Engineer: The starting design is a 91-residue minibinder against cytochrome c from Pseudomonadota. Its sequence is: MTLAENIKRTIKFVEDVLKNPEKLSEEQKEALINVLKKMKADVSPDGYFSVSNGYGINSDGEKEKVDEEELKELKSKLSELIDELEAVLKS

The target sequence is: MKHLTLKVAPILALCVATAHASTPSLTAGRTLYREHCMSCHRADGRGGVHFSHSVSADLRAPGLERTYRHQDALIERAILLGRDQDDAMLNPPMPHWAGRLDRRQVRDVVAYLHTLRADRR

Co-folded model of the target and the binder:
């Protein structure tokens, strides 16, 4: 009648499930794009809406990808802080999205932007 | 870019649009309405242009010491221009 009260060790793997960034959500990215970006950059991302001395950029791949040197972090910085690939300020009326969209939401938008392709289809 | 420079560029943008508002297409008006909502949030007390203890956040995302009276005047001017353009877009 020896009691070996082996306490079930807590499953250490439980902590792992909460710590990792998931794959960006294209569905969430599309929703955010339509809500926040589409009125200026258009539904297909082609841009070309003029405001006095500025024009909304063409956001379509592969041009966007080349402009930002295939670095999603630079596109994310452009959205959050308004800095282009060369650290120059984007012009008004492009908003600064830091504080309005978090980094996960911006990753979702960027993932969605990669699906907007300037092809002839 | 300093916070004051950023606000001045934004003021200039709204002033330029106000020069010929009758030439705006419906697409441009819809986009501007959305832009103005975001600019209103930026000038609010908790917005992007807010100042705390003499510091604001510049366009690099870094704290910068600011002239609080200058920023108050710039934010007030921008707020007035936002309201003016909104009124024009809704008329």
């Amino acid at each position: 009648m020896k009691h070996l009260t082996l306490k079930v060790a807590p499953i250490l793997a439980l902590c792992v499930a909460t710590a990792h960034a998931s794959t960006p959500s294209l569905t969430a990215g599309r929703t955010l794009y339509r809500e926040h970006c589409m009125s200026c950059h258009r539904a297909d991302g082609r841009g070309g809406v003029h405001f006095s001395h500025s024009v909304s950029a063409d956001l379509r791949a592969p041009g966007l990808e080349r402009t930002y040197r295939h670095q999603d972090a630079l596109i994310e910085r452009a959205i959050l802080l308004g800095r282009d690939q060369d650290d120059a300020m984007l012009n008004p009326p492009m908003p600064h999205w830091a504080g309005r969209l978090d980094r996960r939401q911006v990753r979702d938008v960027v993932a969605y932007l990669h699906t907007l392709r300037a092809d002839r289809r | 870019m300093t916070l004051a420079e950023n606000i001045k560029r934004t003021i200039k943008f709204v002033e330029d649009v106000l020069k010929n508002p009758e030439k705006l297409s419906e697409e441009q008006k819809e986009a501007l309405i959305n832009v103005l909502k975001k600019m209103k949030a930026d000038v609010s007390p908790d917005g992007y242009f807010s100042v705390s203890n003499g510091y604001g956040i510049n366009s690099d995302g870094e704290k910068e010491k600011v002239d609080e009276e200058e920023l108050k005047e710039l934010k007030s001017k921008l707020s007035e221009l936002i309201d003016e353009l909104e009124a024009v877009l809704k008329s």

How does the binder sit?

Analyst: Every structure and binding effect here is a computed estimate, and none is measured. The binder's first two helices lie against target F51 and the loop from P92 to R100. Binder E27, D42 and D60 form salt bridges with target R42, R100 and R83, respectively.

Engineer: Each round alters the parent sequence, the best binder so far. The first substitution is S to W at position 59, a loop residue touching target M89. What is the expected outcome?

Analyst: Binding is likely comparable to the parent's. W59 hydrogen-bonds to the target's L81 backbone and touches G82, M89 and H96, but the added contact brings no clear gain. S59 stays.

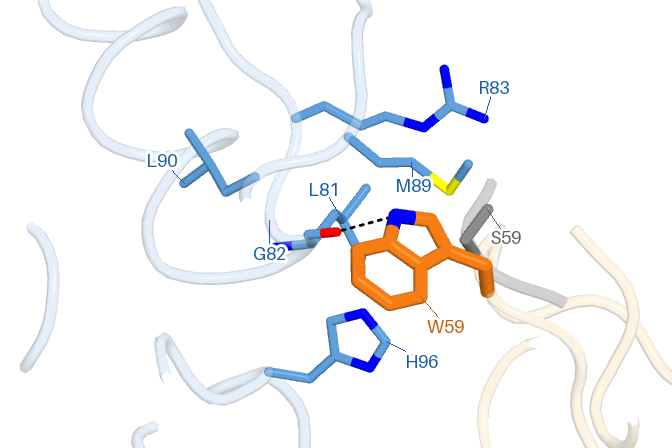
S to W at position 59, with the old side chain gray, the new one orange, and target residues including L81, M89 and H96 blue. Throughout, dashed lines are the polar contacts of just the one model drawn; the discussion ignores those that don't recur across predictions.

Engineer: R to V at position 9, in helix 1, replaces a residue that hydrogen-bonds to target N91 and rests on P92. True or false: predicted binding drops.

Analyst: True, and by a lot. No reliable pose emerges, probably because valine lacks arginine's reach and hydrogen-bonding tip. R9 stays.

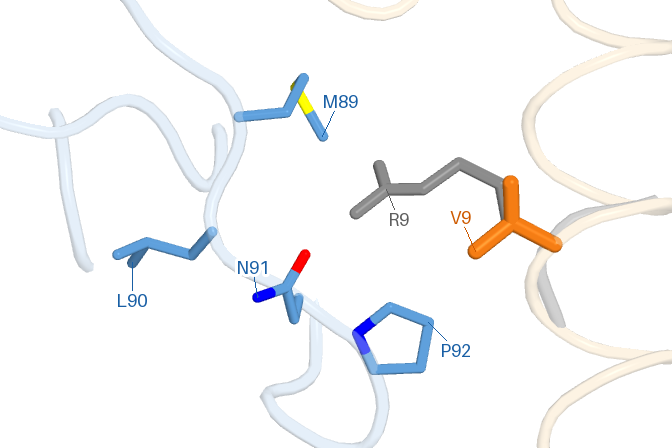
R to V at position 9, overlaid on the parent's pose near target N91 and P92.

Engineer: Next come F to Y at position 13, A to K at 31, V to S at 35 and Y to F at 48. On the target, the old residues touch F51, P92 and P93; C40 and F51; P93; and H96, respectively. Is predicted affinity enhanced?

Analyst: No, greatly diminished, with no dependable pose. Three substitutions add polarity to a nonpolar patch, a plausible cause, though none is isolated. All four are dropped.

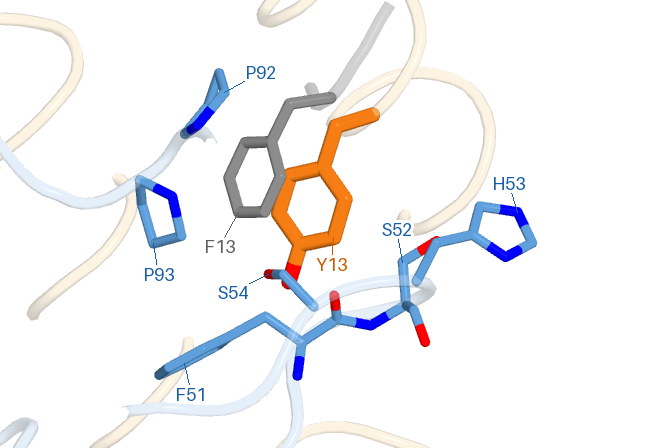
F to Y at position 13, overlaid on the parent's pose near target F51, P92 and P93.

Engineer: Does D to V at position 60, a loop residue salt-bridged to target R83, bring stronger predicted binding?

Analyst: No, it roughly matches the parent. V60 rests against R83 instead, suggesting that the charge pair is dispensable. D60 stays.

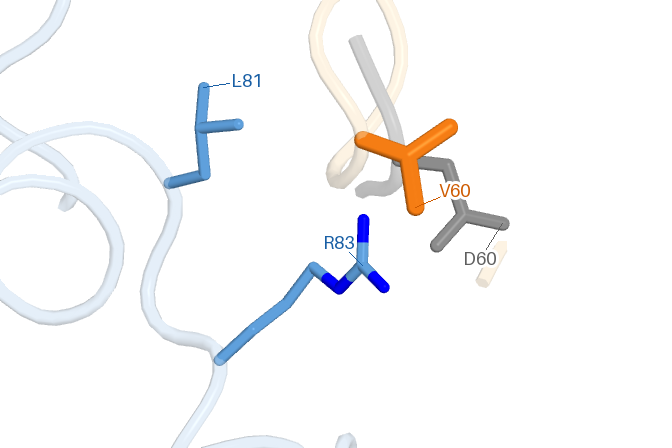
D to V at position 60, beside target L81 and R83.

Engineer: What is expected from Y to R at position 48, where the loop leans on target H96?

Analyst: Binding is likely improved, and this becomes the parent sequence. R48 leans on the same histidine, so the contacts don't explain the gain.

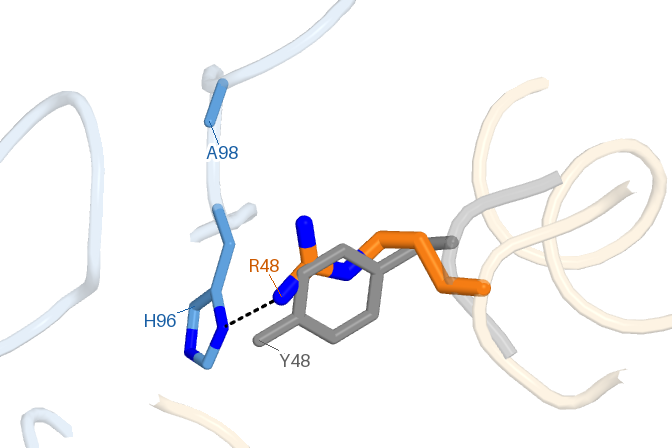
Y to R at position 48, beside target H96 and A98.

Engineer: Take F to Q at position 13, N to Y at 34, D to L at 42 and S to Q at 59. Binder F13 covers the target's F51 and prolines, N34 hydrogen-bonds to its S39, D42 pairs with its R100, and S59 grazes its L81, M89 and H96. True or false: predicted binding suffers.

Analyst: True, severely, and no convincing pose remains. Losing the ring or the salt bridge could be responsible. The parent stands.

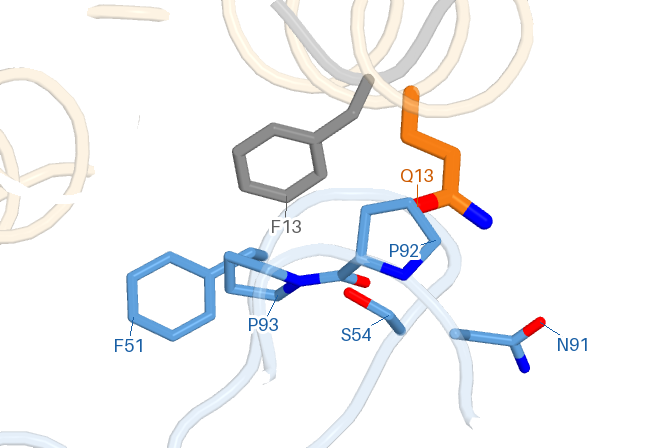
F to Q at position 13, overlaid on the parent's pose near target F51, P92 and P93.

Engineer: Does R to N at position 48, replacing the arginine on target H96, enhance predicted affinity?

Analyst: Yes, and N48 is carried forward. It hydrogen-bonds to the target's A98 backbone, which may suit a short amide.

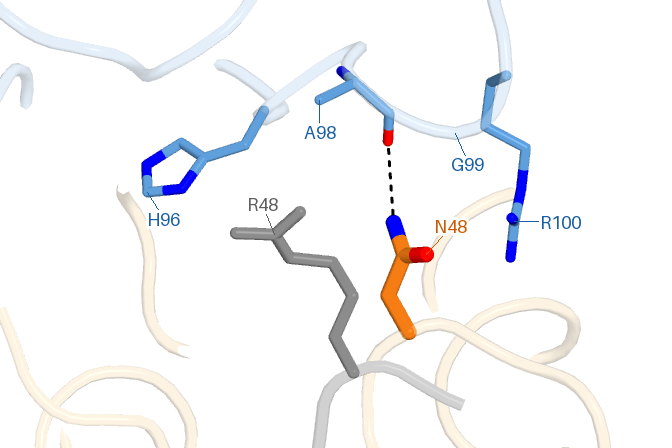
R to N at position 48, near target H96, A98 and R100.

Engineer: Now N to E at position 20, N to F at 34, A to E at 41 and N to R at 48. Binder N20 has no steady contact, N34 bonds to target S39, A41's backbone to target R100, and N48 to target A98. Is stronger binding predicted?

Analyst: Yes, and all four enter the parent sequence. F34 lies against target H36 and W97, E41 forms a salt bridge with target R100, and E20 still lacks a steady partner. R48 packs against and hydrogen-bonds to target H96, though near R100's like charge. Binder M39 and S59 also gain contact with target P93 and M89, respectively. The aromatic packing and charge pair may explain the gain, but neither is tested alone.

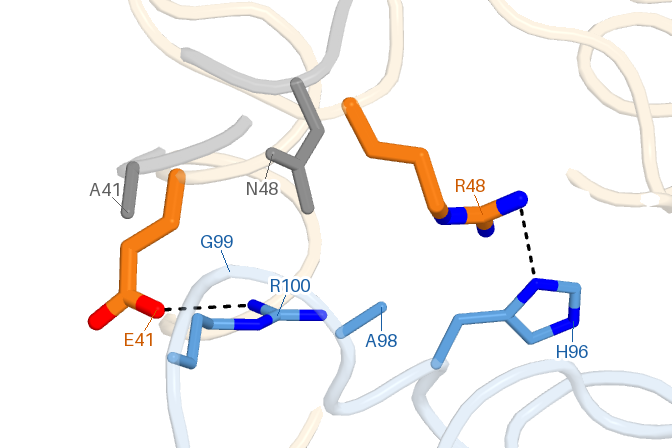
N to R at position 48 and A to E at 41, near target H96 and R100.

Engineer: Consider M to F at position 1, F to Y at 13, D to A at 16 and F to M at 34. On the target, the old residues meet M89; F51 and the prolines; S52 and H53, faintly; and H36 and W97. What is expected?

Analyst: Binding is likely much impaired, with no trustworthy pose, so nothing is kept. Both sets containing Y13 fare badly, hinting that its hydroxyl fits poorly, though other substitutions accompany it.

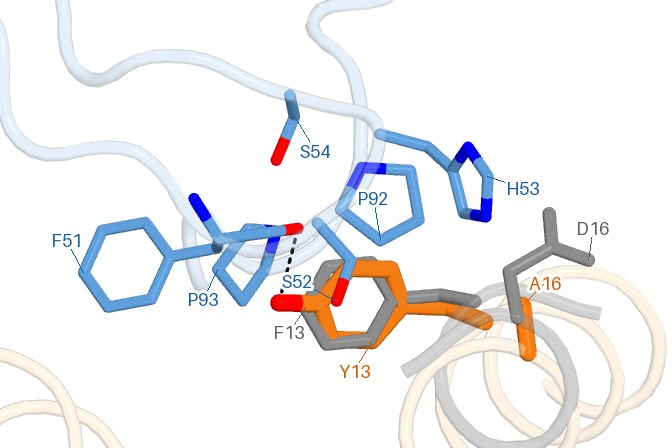
F to Y at position 13 and D to A at 16, near target F51, S52, H53 and P92.

Engineer: Next are T to D at position 10, V to G at 35 and K to F at 38. Binder T10 grazes target P92, V35 touches target P93, and K38 lies across target P95, W97 and R100. True or false: predicted binding falls.

Analyst: False, it improves, and all three are kept. F38 covers the same three residues and retains a hydrogen bond from its backbone to R100, while D10 and G35 only brush their prolines. Binder M39 gains target P92 as binder R9 leaves it, and binder R48 moves clear of R100's charge. A ring plausibly suits the proline and tryptophan surface, but the credit cannot be divided.

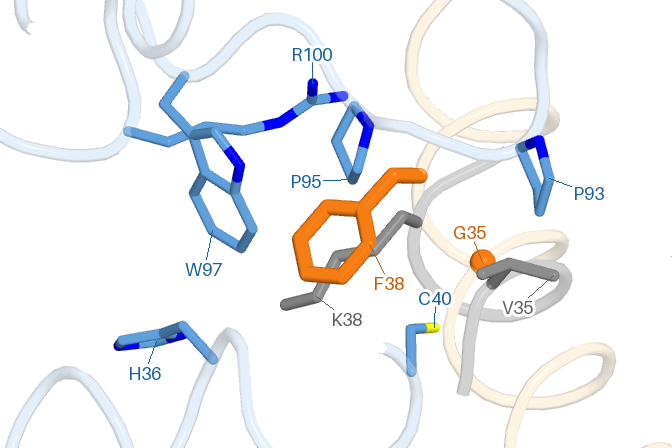
K to F at position 38 and V to G at 35, near target P93, P95, W97 and R100.

Engineer: Does N to D at position 53, a loop residue without steady target contact, enhance predicted affinity?

Analyst: No, it is comparable. D53 finds no lasting partner either, so its charge probably matters little. N53 stays.

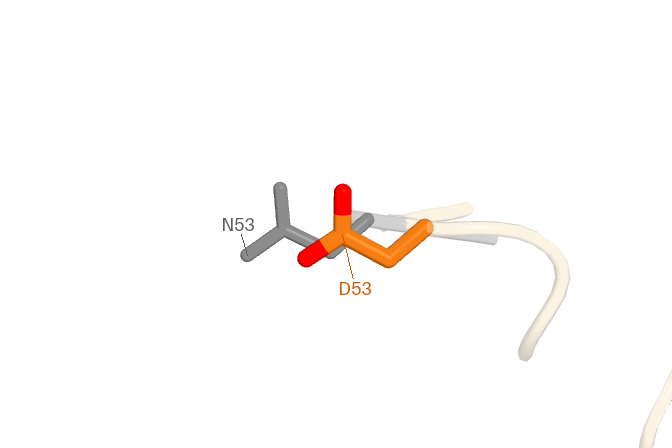
N to D at position 53, with no target residue close enough to draw.

Engineer: Does F to V at position 13 alone, where helix 1 meets target F51, P92 and P93, strengthen predicted binding?

Analyst: No, it weakens sharply and the pose becomes uncertain. Valine is nonpolar too, so this site apparently needs the ring's size and shape. F13 stays.

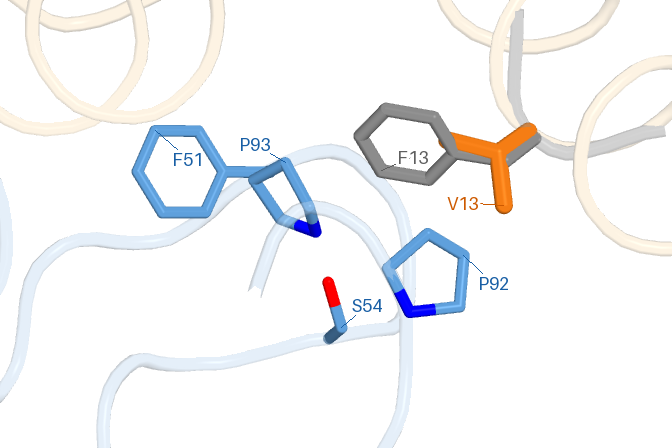
F to V at position 13, overlaid on the parent's pose near target F51, P92 and P93.

Engineer: Take R to A at position 9, F to M at 13, L to Y at 32 and F to H at 38. Binder R9 now bonds to the target's L90 backbone, F13 and L32 share its F51, and F38 covers its P95, W97 and R100. What is expected?

Analyst: Binding is likely far poorer, with no reliable pose, and the parent stands. Positions 9 and 13 are each sensitive alone, so this says little about Y32 or H38.

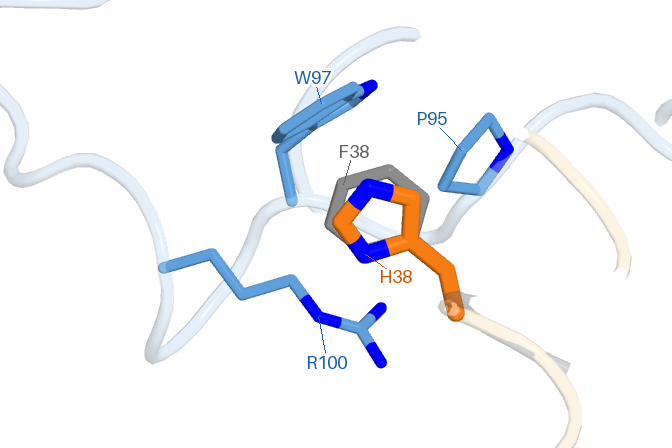
F to H at position 38, overlaid on the parent's pose near target P95, W97 and R100.

Engineer: Now F to A at position 34, R to Y at 48 and S to D at 59. The old residues contact target H36 and W97; H96; and R83 and M89, respectively. True or false: predicted binding declines.

Analyst: True, steeply, so none is kept. A34 merely grazes target S39. Y48 and D59 still touch target H96 and M89, but the hydrogen bonds from both positions vanish. Binder D42 gains one to H96, while binder M39 loses target P92. The missing ring and bonds may all contribute.

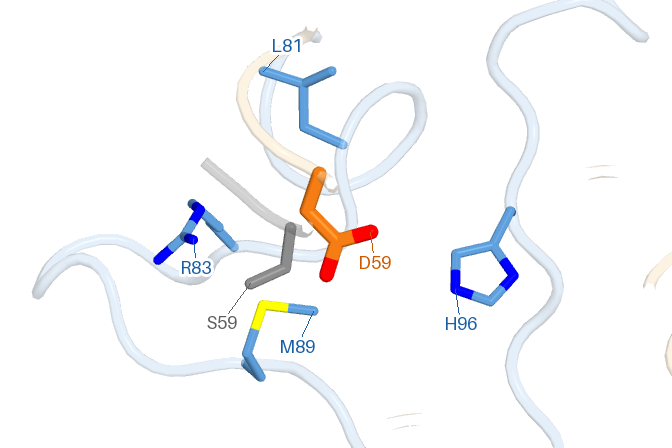
S to D at position 59, near target R83, M89 and H96.

Engineer: Does F to Q at position 38 alone, over target P95, W97 and R100, enhance predicted affinity?

Analyst: No, it is diminished, so F38 stays. Q38 touches the same residues and hydrogen-bonds to R100, while binder R9 replaces M39 on target P92. Aromatic packing seems worth more here than a polar side chain's bond.

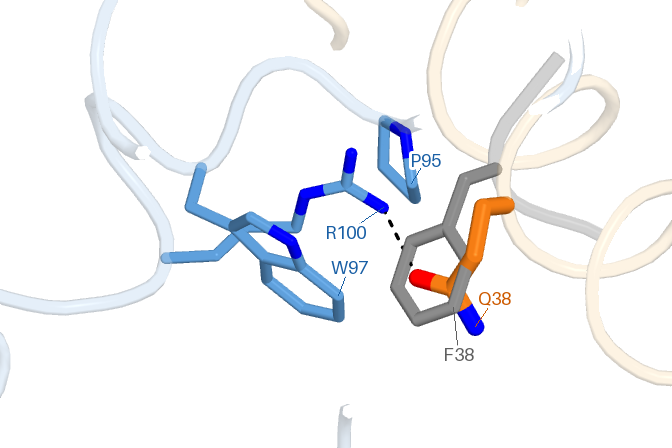
F to Q at position 38, beside target P95, W97 and R100.

Engineer: Consider F to M at position 13, D to K at 16, D to S at 42 and R to K at 48. On the target, the old residues meet F51 and the prolines; S52 and H53, faintly; R100; and H96. Is stronger binding predicted?

Analyst: No, much weaker, without a credible pose, and the parent stands. Losing F13 could suffice, though the R100 salt bridge from position 42 is removed too.

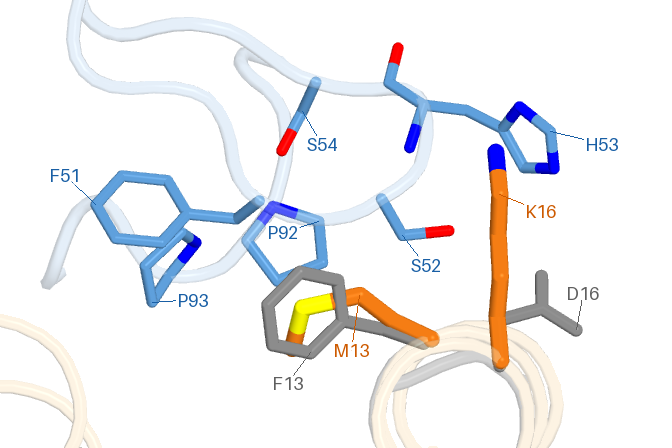
F to M at position 13 and D to K at 16, overlaid on the parent's pose near target F51, S52 and H53.

Engineer: Helix 2 takes Q to N at position 28, F to Q at 34 and M to Y at 39. Binder Q28 bonds to the target's H50 backbone, F34 meets its H36 and W97, and M39 its P92 and P93. What is expected?

Analyst: Binding is likely greatly impaired, and nothing is kept. N28 preserves the bond and adds target V49, but Q34 only skims target S39, and Y39 keeps just P93. As in round 14, the ring at 34 and position 39's contact with P92 disappear together, so either may matter.

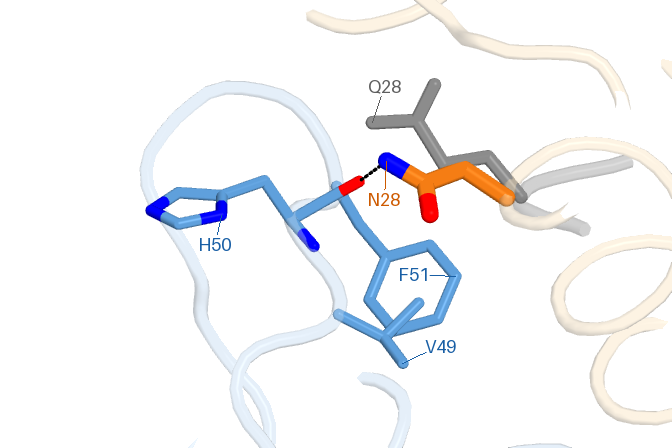
Q to N at position 28, beside target V49, H50 and F51.

Engineer: Which design is best overall?

Analyst: The one from round 10, with a confident modelled interface and far better predicted binding than the start. It carries D10, E20, F34, G35, F38, E41 and R48: MTLAENIKRDIKFVEDVLKEPEKLSEEQKEALIFGLKFMKEDVSPDGRFSVSNGYGINSDGEKEKVDEEELKELKSKLSELIDELEAVLKS

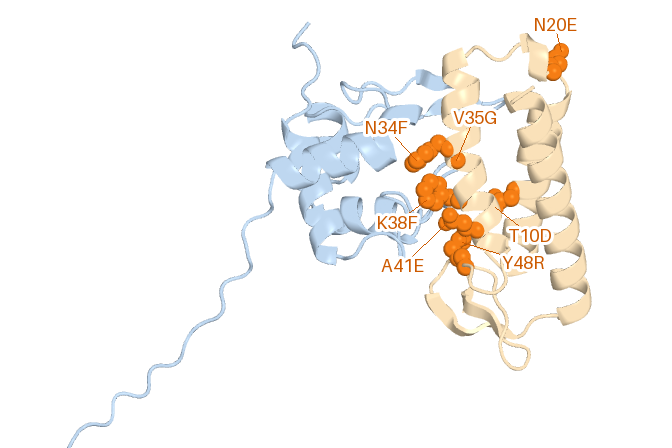
The final complex, with the target pale blue, the binder pale orange, and side chains that differ from the start as orange spheres.

Engineer: What does this target want from a binder?

Analyst: The predictions favor nonpolar cover for target F51, P92 and P93, from binder F13 together with A31, L32 and M39. They also favor rings at binder positions 34 and 38 against target W97, and a long hydrogen-bonding arginine at 9. Single substitutions support R9, F13 and F38, while the evidence for F34 comes from combinations.

Acidic residues at binder positions 41 and 42 complement target R100, though neither is tested alone, and asparagine or arginine at 48 is preferred to tyrosine. Binder positions 53, 59 and 60 tolerate the single substitutions tried without clear gain. The predictions argue against replacing F13, shortening R9, or trading the rings at 34 and 38 for small or polar side chains.